# Reading an antibody interface with a DUF504 protein

An arginine in a target loop sits among two acidic side chains from the antibody's heavy chain and two aromatic rings from its light chain. The target is a DUF504 domain-containing protein from Candidatus Thermoplasmatota, and the binder is an antibody Fv. All structures here are models, and every verdict on binding is a prediction from a computed interface score.

Target sequence: MVFPREVLNELRWHPTRSLDKAEITYEHRGAPGDVQVISGSEIVELGRSFFGTEESKIPYHRIRKIRLLGEKGETDKIWEFSP

Starting antibody: VH: EVQLVESGGSVVQPGRALRLSCAASGITYIIPNDYWVRQAPGKGLEWLGYIFGRSGRTYYADSVKGRFTISRDNSKNTLYLQMNSLRIEDTAVYYCAKEIQEKRLLQLDDDVWGQGTTVTVSS VL: QSVLTQPRSVSGSPGQSVTISCTGTSSDVGIIDFVSWYQQHPGKAPKFMIYDDNRRASGVPDRFSGSKSGNTASLIISGLQAEDEADYYCSSLYGDTTDVFGGGTQLTVL

Structure prediction before any mutation:
Amino acid sequence: MVFPREVLNELRWHPTRSLDKAEITYEHRGAPGDVQVISGSEIVELGRSFFGTEESKIPYHRIRKIRLLGEKGETDKIWEFSP
Amino acid sequence: EVQLVESGGSVVQPGRALRLSCAASGITYIIPNDYWVRQAPGKGLEWLGYIFGRSGRTYYADSVKGRFTISRDNSKNTLYLQMNSLRIEDTAVYYCAKEIQEKRLLQLDDDVWGQGTTVTVSS
Amino acid sequence: QSVLTQPRSVSGSPGQSVTISCTGTSSDVGIIDFVSWYQQHPGKAPKFMIYDDNRRASGVPDRFSGSKSGNTASLIISGLQAEDEADYYCSSLYGDTTDVFGGGTQLTVL
């Protein structure tokens, strides 16, 4: 079992992967389909229980999916998470 | 051992400003994240705001947004709370807190708190 | 006043278990997320006990445990001891940017 925080940390520090190449889908009440999708480039910092964007603190437990993009924009890898 | 020393609490009139400081010692090799909490006399705890240590990104409770500003000076290991347009309901003990990594560089699983500094707003 | 409801007081005898609840209010506004628990003795700063719903902070005895089910979080204290007499606060992430504390629970050890 892999947890969302661990995936994000791995991407941030990975020698050949980049958090900037990831799409993060997380639960967001009121948005279409009750989810929000952001680029990993919007993450300003990874905290203990949540990550920060310019406008928000998002708990890792809300993350539903992380999709890593390849150099050509294709999906390289997907992680999916249950609430 | 990490220790936090708060200062700047005093008695002030409504509408005035006050700056609280939280000096830290014993921090090495990490840049912790910080937050402020207050407790009015005889009342519970109220979260005020949070700052990420590396990016400096801040987040505030609605009750203080626009009036309070969190900042820090990493060269002095000092956290600040600038409080403007103070109101009687801002009377409280103010605590600073830091998320400290003890076990792993990638995890912050302990918090250290100061002993608080008292702000009294009265006419 | 808080969107997190805690009982005002609970009590137990030494060696027993007690449970302190923390419930969000019944609307979208009261849905709890990422619960922490704090212990506060009179005249002292709060002490960080539990985070991420059920993880113990460093140095916290095993007799303290946390859980969350639906919109209610629980702090369970087993093997109750005299020094556990204190106020206990839950906190939860609220919305996208803020945290809120519950109103606090006074635990008395009889």

H: and L: mark heavy- and light-chain residues, and unprefixed residues belong to the target. Numbering is sequential along each chain. Each step mutates the running best, initially the starting antibody, and is compared with it.

## CDR-H2 and its neighbouring loops

Problem: What follows from H:p.Phe52Arg, H:p.Arg57Lys and H:p.Tyr59Thr? H:Phe52 rests on Glu45, Phe50 and Gly52, and H:Arg57 on Val44 and Glu54. H:Tyr59 hydrogen-bonds to the Thr53 and Ser56 backbone and lies against Ser56 and Lys57.

Solution: Predicted affinity falls steeply, and no reliable pose emerges. Removing two rings from this strand-and-loop surface probably sacrifices too much packing.

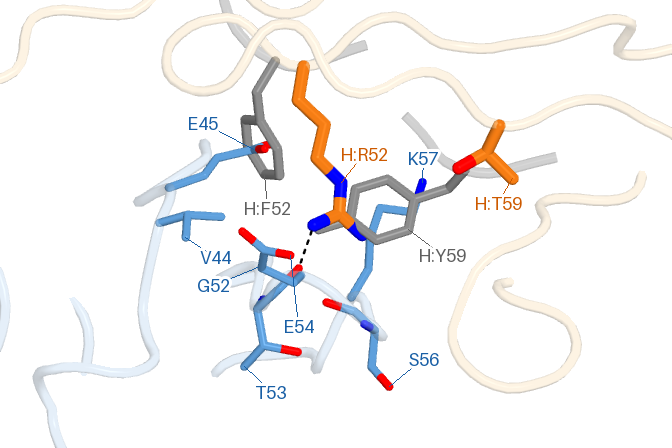
H:p.Phe52Arg and H:p.Tyr59Thr near Glu45, Gly52 and Ser56, with old side chains gray, new ones orange and target residues blue. The close-ups each come from a single predicted structure, whose polar contacts are dashed; the text follows the consensus of the predictions, so the two can differ.

Problem: How do L:p.Ile31Asp and L:p.Gly95Ser fare? L:Ile31 in CDR-L1 grazes Arg29, while L:Gly95 in CDR-L3 has no steady contact.

Solution: The pair is inferior by the score, with an uncertain pose. Such sparse contacts do not explain the loss.

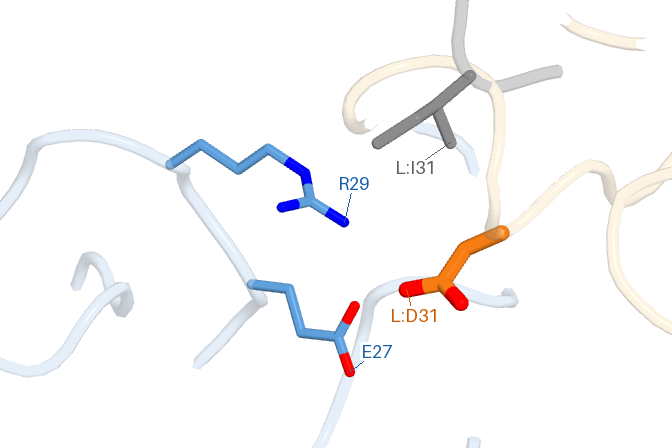
L:p.Ile31Asp, overlaid on the earlier pose, near Glu27 and Arg29.

Problem: What do H:p.Ser55Asn and L:p.Thr98Ser do? H:Ser55 touches Val44 and makes two hydrogen bonds to Glu45, one involving backbone. L:Thr98 only brushes Lys57.

Solution: The predicted effect is negative, and the antibody cannot be placed confidently. Asparagine may not reproduce serine's short-range bonding.

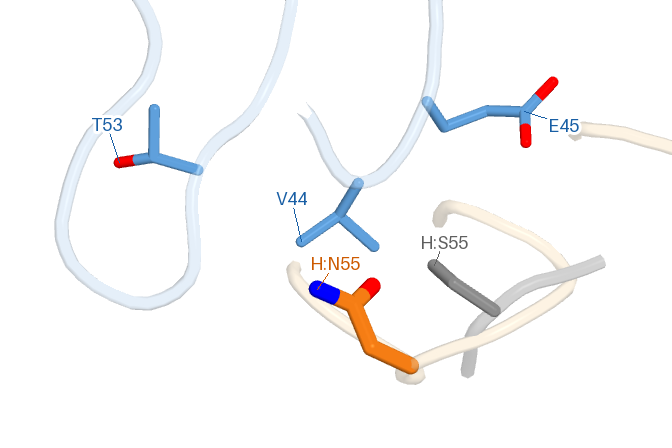
H:p.Ser55Asn beside Val44, Glu45 and Thr53.

Problem: What about H:p.Phe52Tyr with H:p.Asp110Pro? The phenylalanine covers Glu45, Phe50 and Gly52, while H:Asp110 in CDR-H3 hardly meets Arg48.

Solution: This variant is far inferior by the score and lacks a dependable pose. The added hydroxyl may crowd the ring's site, or proline may distort CDR-H3.

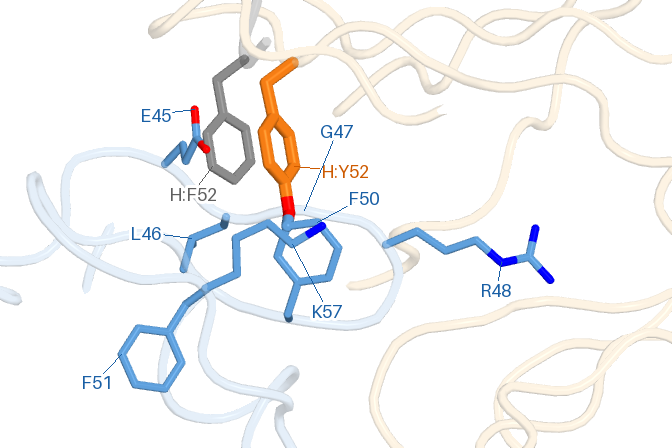
H:p.Phe52Tyr among Glu45, Leu46 and Phe50.

## The light-chain face

Problem: What happens with L:p.Ile31Asp, L:p.Asp53Tyr and L:p.Thr97Asn? L:Ile31 skims Arg29, L:Asp53 has no lasting contact, and L:Thr97 lightly touches Glu55, Ser56 and Lys57.

Solution: Predicted affinity rises sharply, and all three carry forward into the running best. L:Asp31 hydrogen-bonds to His61 and forms a salt bridge with Arg62, which L:Asp33 gives up. L:Asn97 bonds to the Glu55 backbone and packs along Glu55, Ser56 and Lys57, while L:Tyr53 stays unengaged. The new polar contacts plausibly help, but L:Asp31 also appeared in an inferior pair, so it cannot take sole credit.

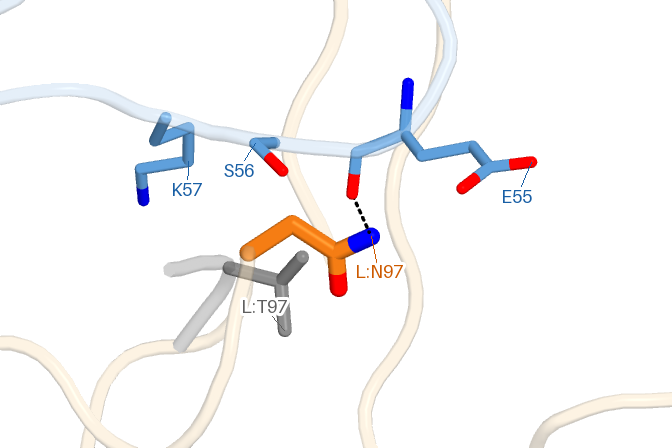
L:p.Thr97Asn alongside Glu55, Ser56 and Lys57.

Problem: How does the interface take L:p.Phe34Leu, L:p.Tyr51Ile and L:p.Leu93Phe? L:Phe34 contacts Ser49, Phe50 and Pro59, framework L:Tyr51 leans on Arg48, and L:Leu93 meets Lys57 and Pro59.

Solution: The predicted effect is strongly negative. L:Ile51 and L:Phe93 keep the same partners, but L:Leu34 trades Ser49 and Phe50 for His61. Despite some new contacts elsewhere, the hydrogen bonds from L:Asp52 to Ser49 and L:Asp96 to Lys57 disappear. Shape seems to matter here beyond hydrophobicity.

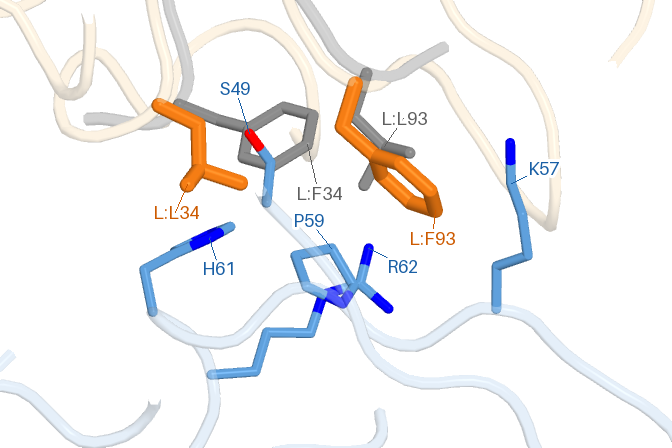
L:p.Phe34Leu and L:p.Leu93Phe near Ser49, Lys57 and Pro59, with the old binder overlaid on the new pose.

Problem: Where do L:p.Asp52Tyr and L:p.Asn97Arg lead? L:Asp52 in CDR-L2 hydrogen-bonds to Ser49, and L:Asn97 to the Glu55 backbone.

Solution: Predicted affinity falls a long way. The pose shifts, with L:Tyr52 on Phe3 and L:Arg97 making a backbone hydrogen bond to Lys57. H:Asp109 gains a salt bridge to Arg5, but H:Tyr59 loses both backbone bonds. The bulkier residues may push the antibody out of register.

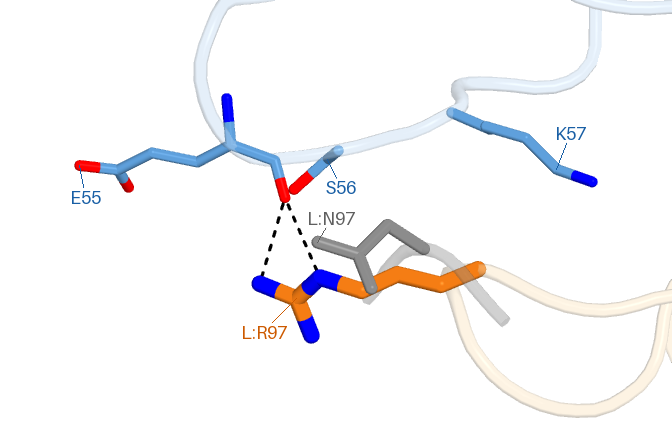
L:p.Asn97Arg beside Glu55, Ser56 and Lys57.

## Around CDR-H3 and Arg48

Problem: What comes of H:p.Asn33Arg, H:p.Tyr59Leu and H:p.Asp110Tyr? H:Asn33 in CDR-H1 grazes Glu45, Leu46 and Gly47. H:Tyr59 bonds to the Thr53 and Ser56 backbone, and H:Asp110 now has a backbone hydrogen bond with Arg48.

Solution: By the score, the trio is much inferior, and its pose is unresolved. Leucine lacks tyrosine's hydrogen-bonding hydroxyl, one plausible cost among several.

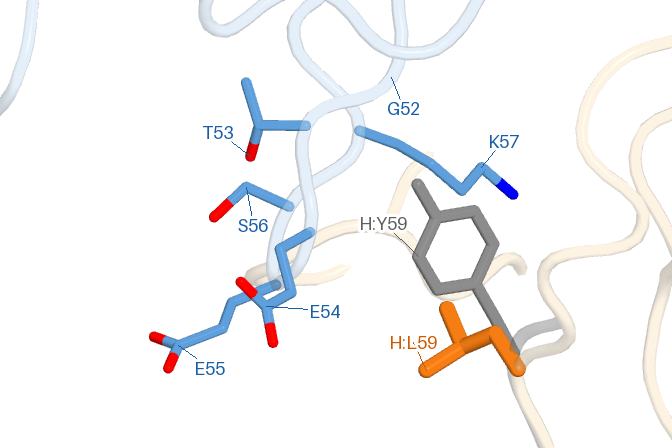
H:p.Tyr59Leu, overlaid on the earlier pose, near Thr53, Ser56 and Lys57.

Problem: How do H:p.Gly53Asn, H:p.Asp111Leu and L:p.Asp33Gln play out? H:Gly53 scarcely reaches Glu45, H:Asp111 forms a salt bridge with Arg48, and L:Asp33 rests on His61.

Solution: A large fall in predicted affinity comes with no trustworthy pose. Removing two negative charges near Arg48 and Arg62 probably weakens electrostatic complementarity.

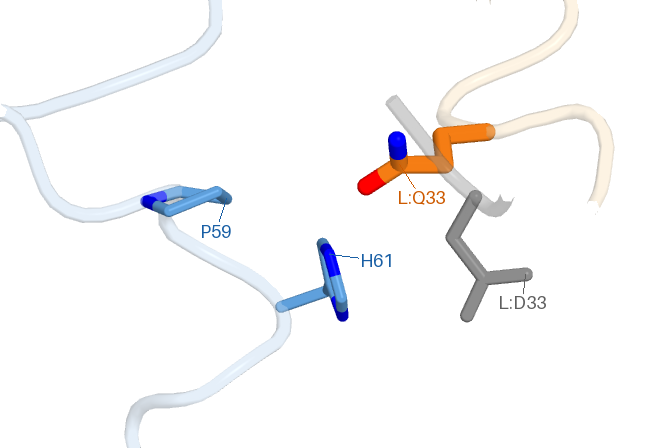
L:p.Asp33Gln next to Pro59 and His61.

Problem: What is the effect of H:p.Asn33Arg, H:p.Arg104Met and L:p.Arg55Lys? H:Asn33 skims Glu45 through Gly47, H:Arg104 has no steady partner, and L:Arg55 brushes Phe3.

Solution: The predicted effect is heavily negative, leaving the pose uncertain. The old contacts explain little, though both variants containing H:Arg33 fare poorly, perhaps from crowding.

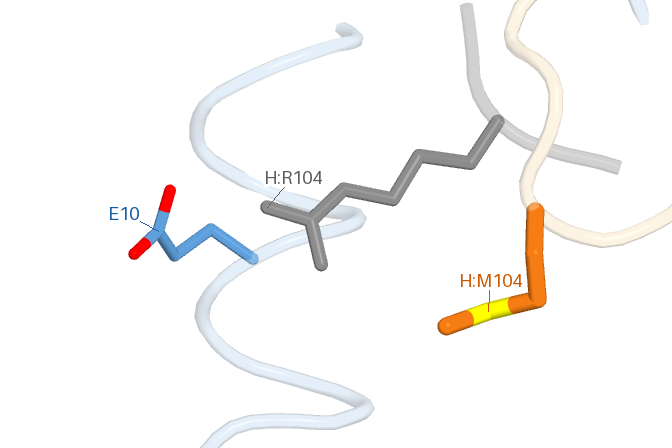
H:p.Arg104Met, overlaid on the earlier pose, with Glu10.

Problem: What do H:p.Gln101Asp and H:p.Glu102Asp bring? In CDR-H3, H:Gln101 lies against Arg48, while H:Glu102 makes no consistent contact.

Solution: The pair is superior by the score and joins the running best. H:Asp101 keeps the Arg48 contact and adds a salt bridge to Arg5, in a target helix, while H:Asp102 remains free. A carboxylate near two arginines is the likely benefit, although neither mutation is tested alone.

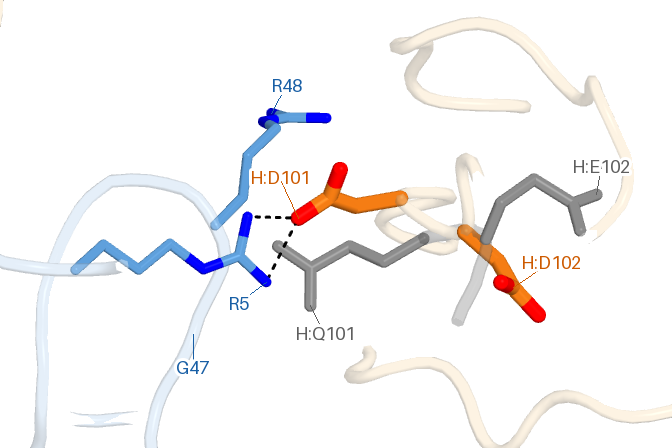
H:p.Gln101Asp and H:p.Glu102Asp near Arg5, Gly47 and Arg48.

## The Glu45 strand and the Lys57 edge

Problem: How does the site respond to H:p.Phe52Trp, H:p.Ser55Asp and H:p.Asp111Pro? H:Phe52 covers Glu45, Phe50 and Gly52, H:Ser55 bonds to Glu45, and H:Asp111 pairs with Arg48.

Solution: Predicted affinity falls substantially, and no convincing pose forms. Tryptophan may be too large, aspartate could repel Glu45, and proline cannot make the salt bridge.

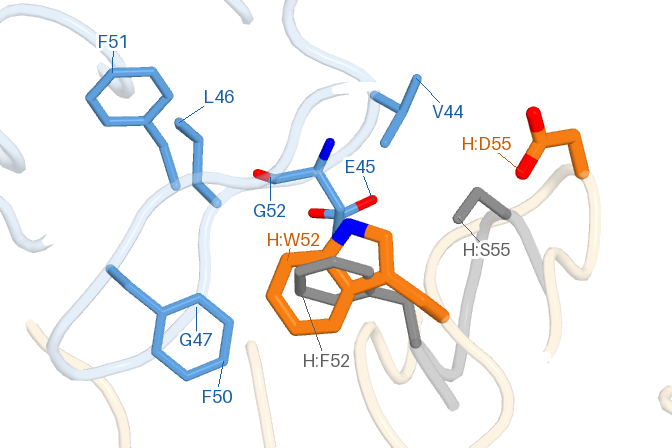
H:p.Phe52Trp and H:p.Ser55Asp near Val44, Glu45 and Phe50.

Problem: What changes with H:p.Phe52Leu and L:p.Leu93Ile? H:Phe52 sits on Glu45, Phe50 and Gly52, and L:Leu93 on Lys57 and Pro59.

Solution: The result is far inferior by the score, without a reliable placement. Both swaps stay hydrophobic, so the lost flat ring or the altered branching may spoil the fit.

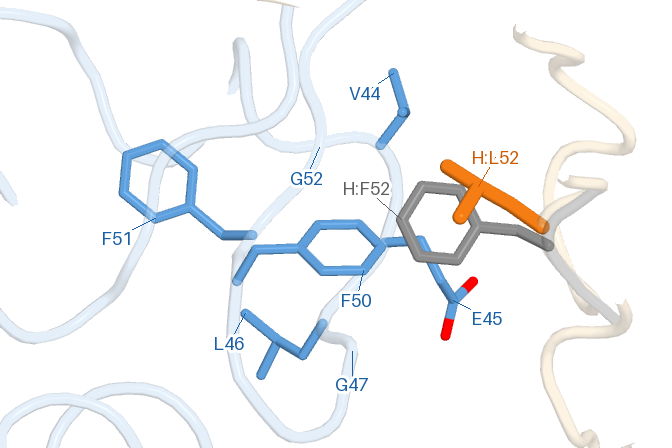
H:p.Phe52Leu facing Glu45, Phe50 and Gly52.

Problem: What results from H:p.Ser55Gly and L:p.Asn97His? H:Ser55 bonds twice to Glu45. L:Asn97 bonds to the Glu55 backbone and lines Glu55, Ser56 and Lys57.

Solution: The predicted effect is large and negative. H:Gly55 loses steady contact, and L:His97 keeps the hydrogen bond but packs only on Ser56. H:Arg54 swaps its backbone bond to Glu45 for a salt bridge and approaches the like-charged Arg12. H:Arg57 gains a bridge to Glu54, while H:Asp101 loses its own to Arg5. The new charge pairs apparently cannot replace the lost close contacts.

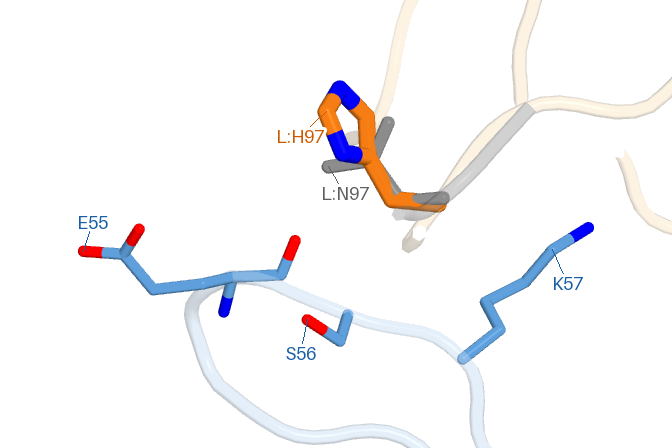
L:p.Asn97His along Glu55, Ser56 and Lys57.

Problem: How do H:p.Phe52Tyr and H:p.Ser55Met work together? Both original residues touch Glu45, the ring by packing and the serine also by hydrogen bonding.

Solution: Predicted affinity falls markedly, and the pose is in doubt. Methionine has no hydroxyl to offer Glu45, and tyrosine may again fit poorly.

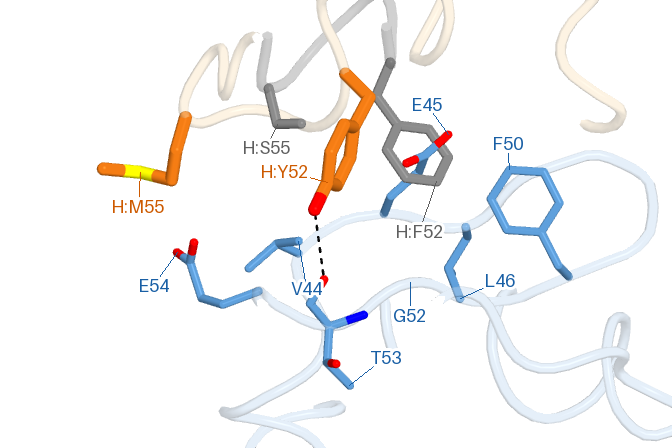
H:p.Phe52Tyr and H:p.Ser55Met around Glu45, Phe50 and Gly52.

Problem: What follows H:p.Phe52Val, H:p.Ser55Arg and H:p.Asp101Asn? H:Phe52 and H:Ser55 hold the Glu45 strand, while H:Asp101 pairs with Arg5 and touches Arg48.

Solution: This combination is greatly inferior by the score and yields no credible pose. Valine covers less surface, arginine may be too long despite its complementary charge, and asparagine removes the charge facing Arg5.

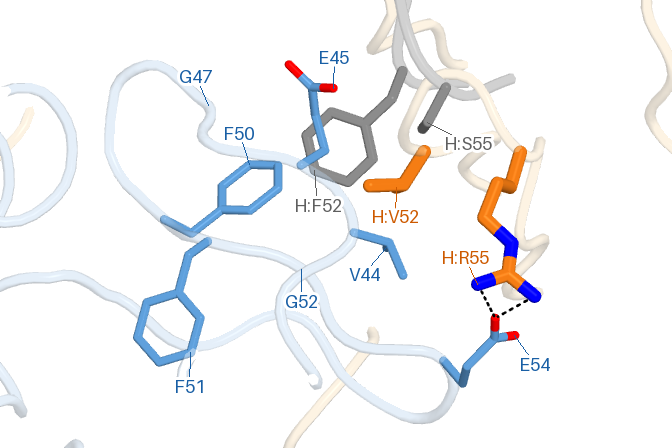
H:p.Phe52Val and H:p.Ser55Arg near Val44, Glu45 and Phe50.

Problem: What do H:p.Tyr59His and L:p.Asp52Ser deliver? H:Tyr59 bonds to the Thr53 and Ser56 backbone and packs on Ser56 and Lys57. L:Asp52 bonds to Ser49.

Solution: The predicted effect is severely negative, with no secure pose. Both replacements can form hydrogen bonds, but may be too short to reach these partners.

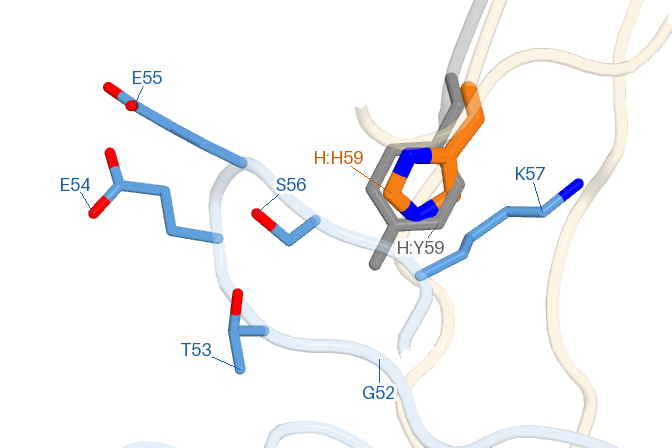
H:p.Tyr59His, overlaid on the earlier pose, near Thr53, Ser56 and Lys57.

## What this target wants

The overall best carries L:p.Ile31Asp, L:p.Asp53Tyr, L:p.Thr97Asn, H:p.Gln101Asp and H:p.Glu102Asp. It is far superior to the start by the score, and its interface is modelled confidently.

Final antibody: VH: EVQLVESGGSVVQPGRALRLSCAASGITYIIPNDYWVRQAPGKGLEWLGYIFGRSGRTYYADSVKGRFTISRDNSKNTLYLQMNSLRIEDTAVYYCAKEIDDKRLLQLDDDVWGQGTTVTVSS VL: QSVLTQPRSVSGSPGQSVTISCTGTSSDVGDIDFVSWYQQHPGKAPKFMIYDYNRRASGVPDRFSGSKSGNTASLIISGLQAEDEADYYCSSLYGDNTDVFGGGTQLTVL

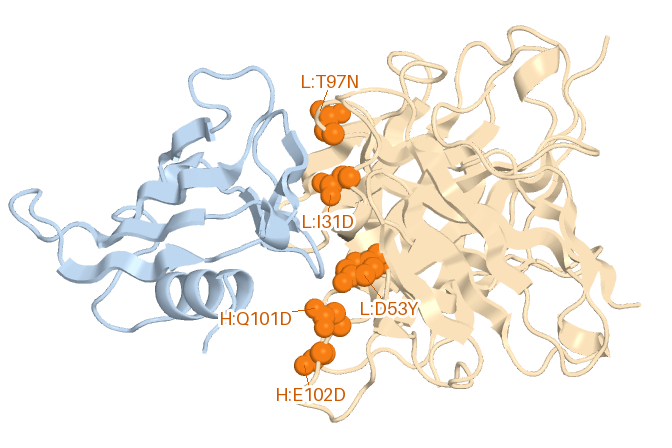
The final complex, with the target pale blue, the binder pale orange and side chains that differ from the start as orange spheres.

The predictions favor acidic side chains facing the target's basic residues: H:Glu99 and H:Asp111 at Arg48, H:Asp101 at Arg5, L:Asp31 at Arg62 and L:Asp99 at Lys57. They also favor aromatic packing, with H:Tyr50, H:Phe52 and L:Phe34 on Phe50, and L:Phe48 and L:Tyr51 on Arg48. L:Leu93 covers Pro59.

Hydrogen bonds appear to need the right reach: a small H:Ser55 for Glu45, L:Asp52 for Ser49, and H:Tyr59 and L:Asn97 for the backbone from Thr53 to Ser56.

Since mutations always come in groups, these preferences remain inferences. The models argue against stripping the acidic contacts, adding arginine at H:Asn33, or replacing H:Phe52, H:Ser55 or H:Tyr59, even with similar residues. Predicted gains come from groups that add polar contacts at lightly engaged positions and leave that core intact.